A histidine that receives and hands on a phosphoryl group is the landmark of this site on HPr, the bacterial phosphocarrier protein. It sits in a loop beside helices that present both hydrophobic and positively charged side chains.

Target sequence: MLEQTVTIVNKVGLHARPAALLVKTASGFPGEVLLVKDDKTYNAKSILAIMSAGIKQNDSIVVRINGEGEVQAMESVIALIKSGFGEN

The starting design is a 67-residue minibinder: SEEIERKISTIDKLATELVSLLEAGQYVKKYIGDKELAERLQKKMDELDEAIDDLVKQVIELKAALQ

Structure prediction before any mutation:
């Protein structure tokens, strides 16, 4: 199991388009991918769960990944988040 | 109920698929030489983007109301 804190950088935060990109990346990994905010966990494979979290620009969240291949999965998820999901 | 949860899961997947159609539109737009046509496509894609956001928000509110 890996955990890593990351800050959301894109202006609108995790609205539908970036949430779906995160779902696509997380779903390529068969193990568990969660976002943690305010002691609540959200399934990163569900666009409804991600958008329910109300994650905005400059929020810090924890990405929690568990399973075989979790190092590569964490690298992919963190890179996507740090890129700002291709948005300004 | 289990049936409602299955329908919500199906909607979750469909919304994700709609976003991938929107991404395909952005890709195709790069190869449109006609500037007016590209602008019309972008306007439709912006409208779709807003509609997907609204759809997902409505489903989230509906899910909360059913609890």

All structures here are computed, and every verdict on binding is a prediction drawn from a modelled interface rather than a measurement.

## Trial 1: A15W

Does A15W, in the binder's first helix, sacrifice predicted binding strength?

Result: Yes, a great deal of predicted strength is sacrificed. Binder Ala15 only grazes target Ile47, and with tryptophan there the binder cannot be placed reliably. A space that accepts a methyl group probably has no room for a double ring. The starting design remains the best design so far.

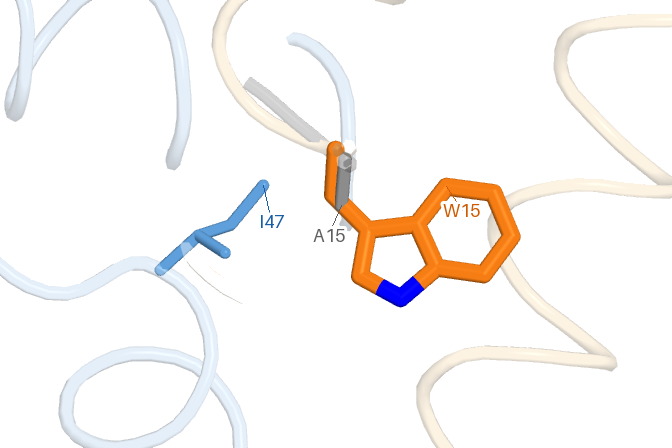
A15W near target Ile47, with the old side chain in gray, the new one in orange and the target's residues in blue. Throughout, dashed lines are the polar contacts of just the one model drawn; the description keeps to bonds found in a majority of the models.

## Trial 2: D12E and V19T

Is the variant with D12E and V19T, both in the first helix, predicted to be better, worse or tied?

Result: Worse, so neither is kept. Like the aspartate before it, binder Glu12 hydrogen-bonds to target Ser46 and the backbone of Ile47 and Leu48. Binder Val19 rests against target Arg17 and Ala20, whereas the more polar threonine keeps only Ala20. That lost packing may matter, but this trial alone cannot separate the two substitutions.

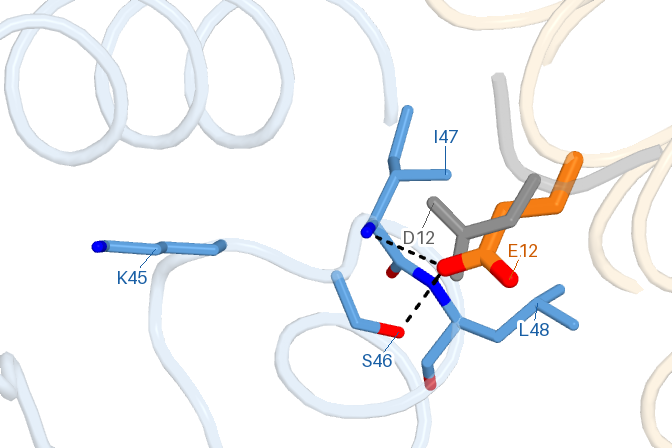
D12E beside target Lys45, Ser46, Ile47 and Leu48.

## Trial 3: D12E

Will D12E alone let the binder engage the target more strongly in the model?

Result: No, it is predicted to engage about as strongly. The longer acid keeps the hydrogen bonds to target Ser46 and the Leu48 backbone, and trades the one to Ile47 for packing. This tolerance suggests that V19T, alone or in combination, caused the previous setback. The binder keeps Asp12.

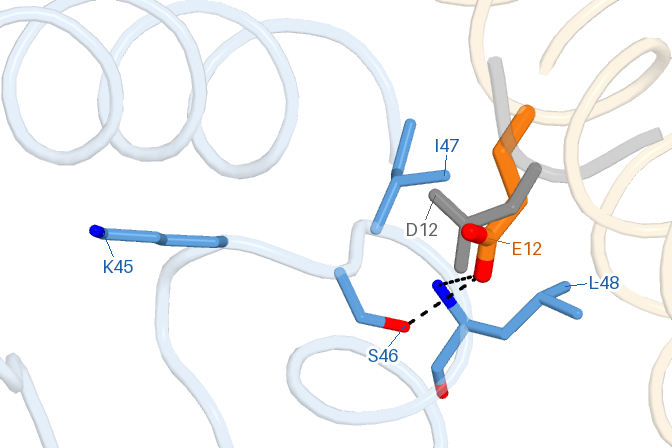
D12E with target Lys45, Ser46, Ile47 and Leu48 around it.

## Trial 4: S9A

True or false: would S9A, in the first helix, cost the binder some of its predicted binding?

Result: False; predicted binding is retained. Neither serine nor alanine at binder position 9 makes a lasting contact with the target, so the hydroxyl appears dispensable. The substitution is not carried forward.

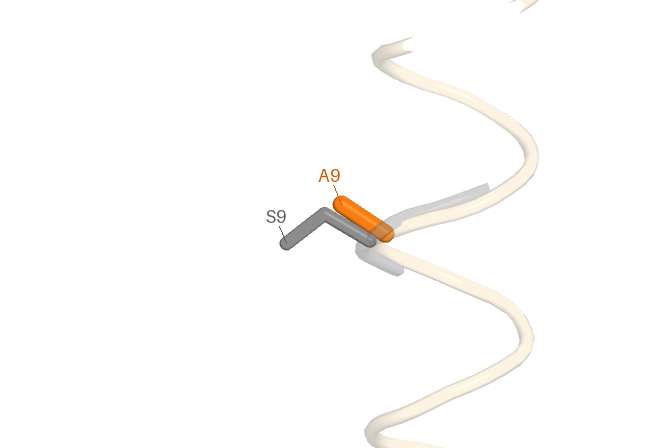
S9A, with no target residue close enough to be drawn.

## Trial 5: D53F and K57Y

If the binder carried D53F and K57Y in its second helix, would its modelled binding get stronger?

Result: No, it is predicted to weaken sharply, and both are dropped. Binder Asp53 hydrogen-bonds to the backbone of target Ala16, and binder Lys57 lies against target Met51. With two aromatic replacements, no dependable arrangement of the complex emerges. Phenylalanine's side chain cannot form that hydrogen bond, which makes it a suspect, though either substitution could contribute.

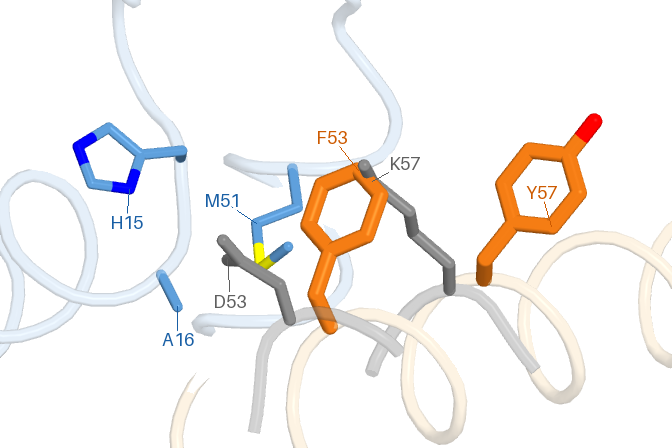
D53F and K57Y near target His15, Ala16 and Met51.

## Trial 6: E23K

Does E23K, in the first helix, give up binding strength in the prediction?

Result: Yes, predicted strength falls. Binder Glu23 leans on target Arg17 and forms a salt bridge with it. Lysine loses both interactions and brings a positive charge close to target Lys24. Binder Asp49 picks up a bridge to target Arg17, and binder Val56 reaches target Leu48, but these apparently do not offset the charge reversal. Glu23 stays.

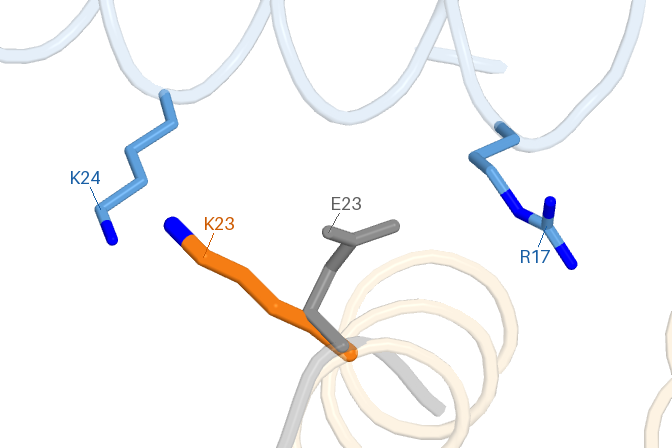
E23K with target Arg17 and Lys24.

## Trial 7: D12Y

Which tag fits the prediction for D12Y: better, worse or tie?

Result: Worse, by a wide margin. Binder Asp12 hydrogen-bonds to target Ser46 and the backbone of Ile47 and Leu48, while the tyrosine variant has no trustworthy bound position. Backbone NH groups at the start of a helix, as here, welcome a negative charge. That would explain why glutamate can stand in and a bulky neutral ring cannot. Asp12 is retained.

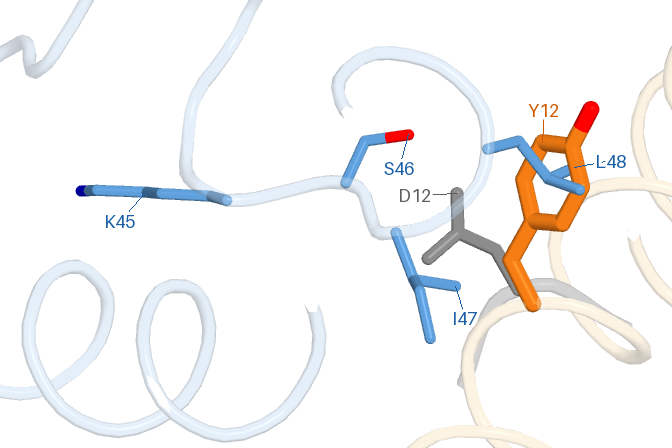
D12Y laid onto the earlier design's pose, beside target Lys45, Ser46, Ile47 and Leu48.

## Trial 8: D53H

Is D53H expected to let the binder engage the target more strongly?

Result: No, it is expected to engage far less strongly. Binder His53 settles against target His15 and Met51 but lacks aspartate's hydrogen bond to the Ala16 backbone. Although binder Val56 gains contact with target Leu48, binder Asp12 loses its bond to that residue's backbone, and binder Glu23 loses its bridge to target Arg17. Added packing seems a poor exchange for these polar links, and Asp53 stays.

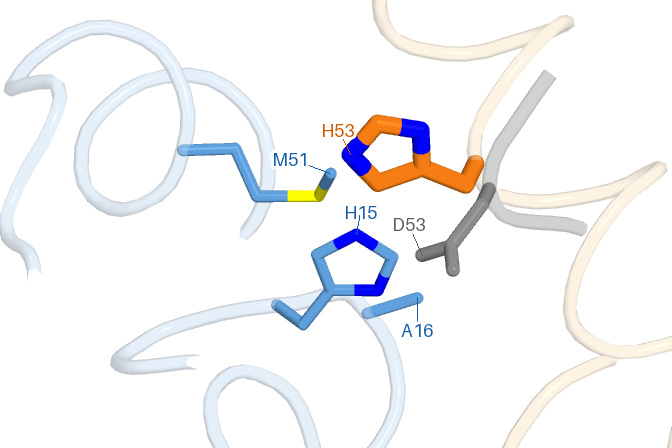
D53H among target His15, Ala16 and Met51.

## Trial 9: V19W

Is it true or false that V19W would cost the binder some modelled binding?

Result: True, modelled binding is lost, and Val19 is kept. Valine touches target Arg17 and Ala20, while tryptophan leaves Arg17 and spreads across Ala16, Ala20, Ile47 and Met51. Meanwhile, binder Asp53 loses its hydrogen bond to target Ala16. The large ring may cover more surface at the price of crowding out that bond.

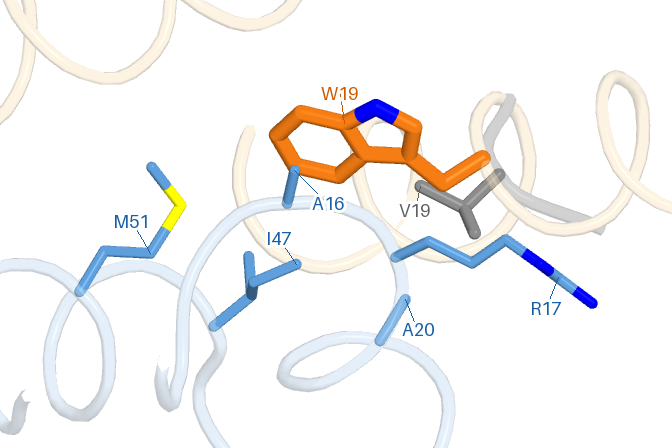
V19W with target Ala16, Arg17, Ala20, Ile47 and Met51.

## Trial 10: D49H

If the second helix carried D49H, would predicted binding get stronger?

Result: Yes, it is predicted to get stronger. Binder Asp49 only brushes target Arg17, whereas histidine packs against it. A flat ring can lie along an arginine, which may be more useful than another acid when binder Glu23 already supplies a counter-charge. The D49H variant becomes the best design so far.

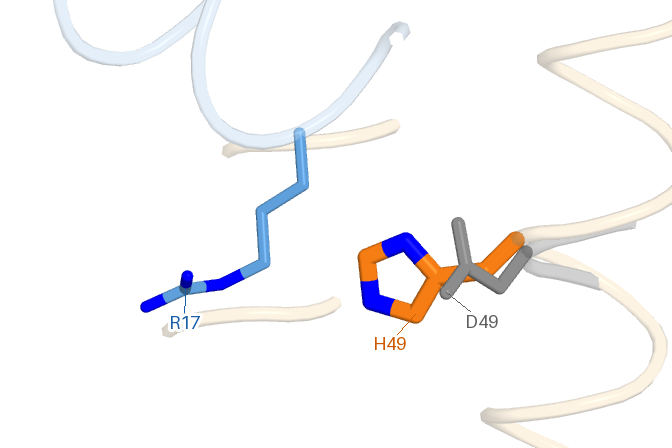
D49H next to target Arg17.

## Trial 11: V56M and I60R

Do V56M and I60R, both in the second helix, sacrifice computed binding strength?

Result: Yes, the computed loss is large, and neither is adopted. Binder Val56 contacts target Met51, and binder Ile60 covers target Leu48, Met51 and Ser52. The variant yields no reliable complex. A charged arginine may suit this largely hydrophobic patch poorly, and the longer methionine may crowd it, but their effects are not separated.

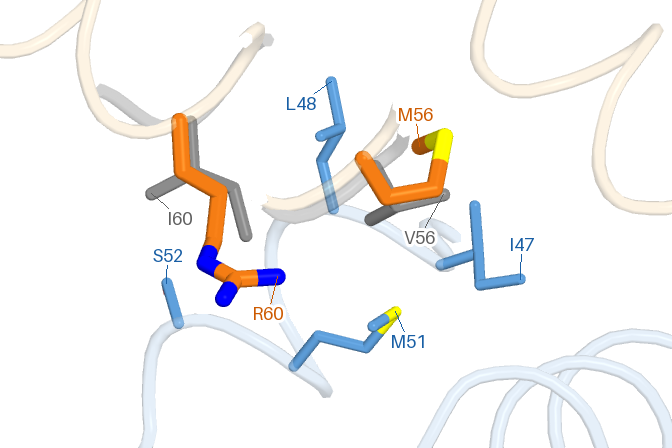
V56M and I60R near target Ile47, Leu48, Met51 and Ser52.

## Trial 12: E17M

Better, worse or tie: how is E17M, in the first helix, predicted to fare?

Result: Much worse, so Glu17 stays. Binder Glu17 forms a salt bridge with target Lys24, while methionine finds no steady partner. Binder Thr16 also loses contact with target Lys24, and binder Asp12 loses its bond to the target's Leu48 backbone. Removing an acid near the lysine may shift how the helix sits.

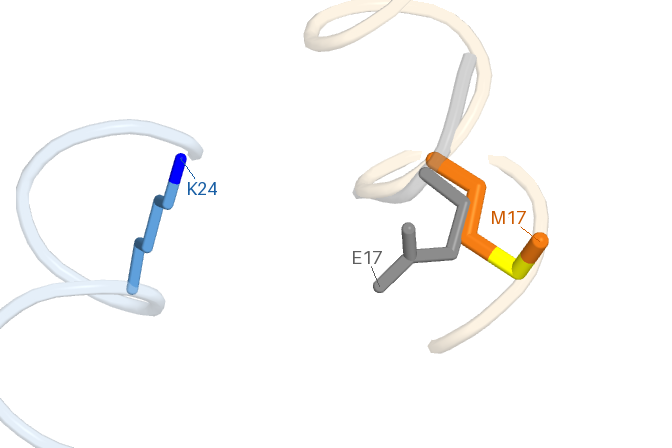
E17M near target Lys24.

## Trial 13: E17D

Will E17D give the binder a stronger predicted hold on the target?

Result: No, the predicted hold is about as strong, and Glu17 is kept. The shorter aspartate also loses the bridge to target Lys24, and binder Thr16 slips away from target Ala20 and Lys24. Loss of the bridge alone therefore cannot explain the methionine result. Negative charge in this area may be what counts, though the contacts do not settle it.

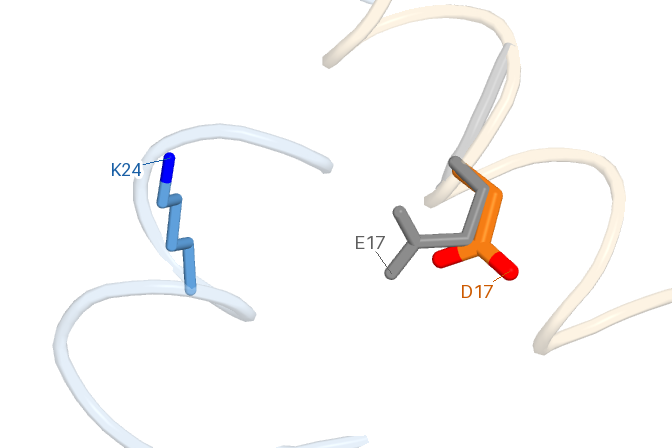
E17D near target Lys24.

## Trial 14: T16V and S20L

True or false: would T16V and S20L, in the first helix, cost the binder predicted binding?

Result: False; it gains predicted binding. Binder Thr16 contacts target Ala20, Val23 and Lys24, and valine exchanges Lys24 for Ile47. Binder Ser20 scarcely reaches target Lys24, but leucine lies against it. The added hydrophobic contact plausibly outweighs two losses: binder Glu17's bridge to target Lys24 and binder Asp12's bond to the target's Leu48 backbone. Neither substitution is tested alone, and both join D49H in the best design so far.

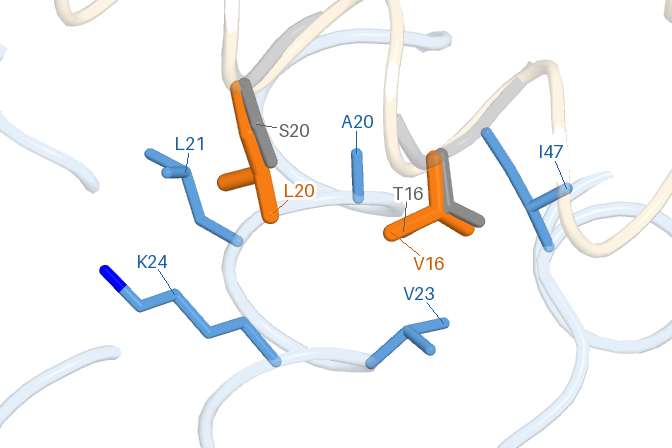
T16V and S20L with target Ala20, Leu21, Val23, Lys24 and Ile47.

## Trial 15: K57Y

If the binder now carried K57Y, would its computed binding get stronger?

Result: No, computed binding would stay about the same, and Lys57 remains. Lysine and tyrosine both rest on target Met51, so either seems to offer enough nonpolar surface. This points toward D53F as the main problem in trial 5, although the surrounding design has since changed.

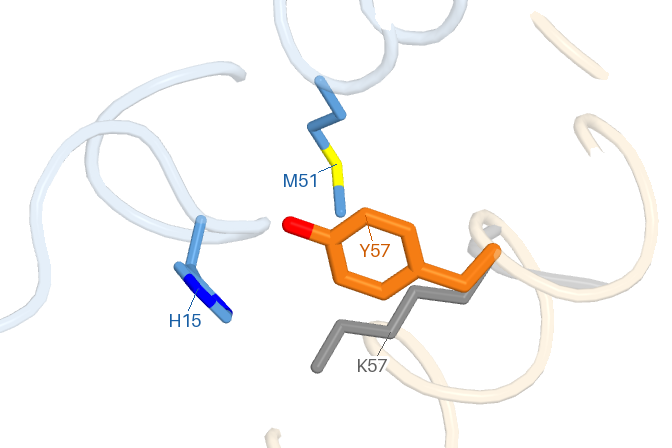
K57Y beside target His15 and Met51.

## Trial 16: K7A and I32L

Do K7A, in the binder's first helix, and I32L, in a loop, sacrifice predicted strength?

Result: Yes, predicted strength is sacrificed, and both are set aside. Neither position makes steady contact with the target before or after, so the contacts do not explain the loss. An effect on the binder's own fold is possible.

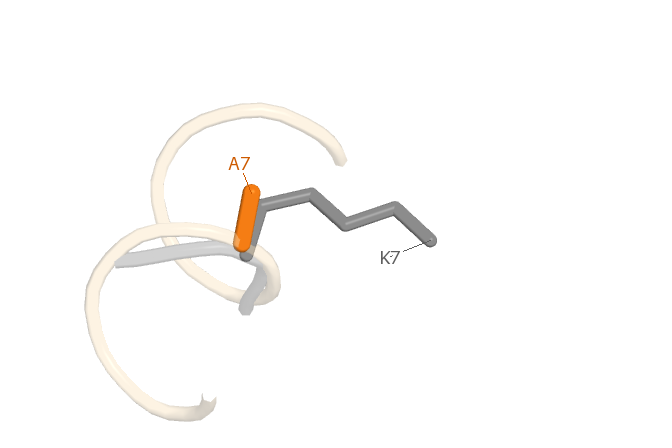
K7A, with no target residue near enough to be shown.

## Trial 17: D53S and V59T

Does the prediction tag the second-helix pair D53S and V59T as better, worse or a tie?

Result: Worse, and neither is kept. Binder Asp53 both hydrogen-bonds to and packs against target Ala16, which serine hardly reaches. Binder Thr59 preserves valine's contact with target Leu48. Elsewhere, binder Leu20 gains target Ala20, but binder Glu23 and His49 lose their packing with target Leu21 and Arg17, respectively. The missing hydrogen bond is a likely cause, although a more polar residue at position 59 may share the blame.

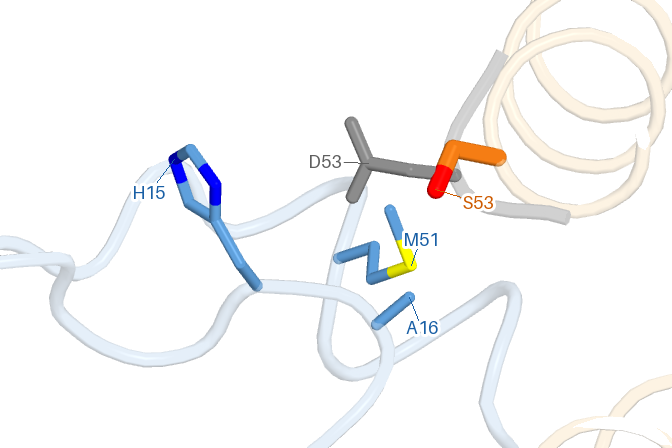
D53S near target His15, Ala16 and Met51.

## Which design comes out best?

The best design overall carries T16V, S20L and D49H. It is predicted to bind far better than the starting design, and its interface is modelled with confidence.

Final sequence: SEEIERKISTIDKLAVELVLLLEAGQYVKKYIGDKELAERLQKKMDELHEAIDDLVKQVIELKAALQ

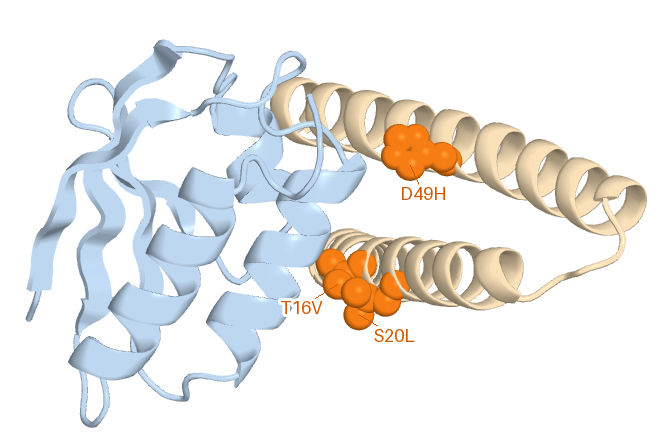
The whole final complex, with the target in pale blue, the binder in pale orange and the side chains that differ from the start as orange spheres.

## What does HPr want from a binder?

The predictions favor acidic side chains at binder positions 12, 23 and 53. Aspartate or glutamate at 12 meets target Ser46 and the neighboring backbone, binder Glu23 pairs with target Arg17, and binder Asp53 reaches the backbone of target Ala16. Every variant that removes one of these acids fares worse. An acid is also preferred to methionine at binder position 17, even without a steady salt bridge.

Around these polar links, the predictions favor packing by side chains of moderate size. Binder Val16 and Leu20, introduced together, work with Val19 to cover the target helix from Ala16 to Lys24, and binder His49 lies against target Arg17. Binder Val56, Val59 and Ile60 cover the target's Leu48 and Met51 patch, while binder position 57 accepts lysine or tyrosine.

They disfavor tryptophan at binder positions 15 and 19, rings in place of the acids at 12 and 53, a positive charge at 23, and the pairing of methionine at 56 with arginine at 60. On this target, extra bulk appears to help only where the acids can still reach their partners.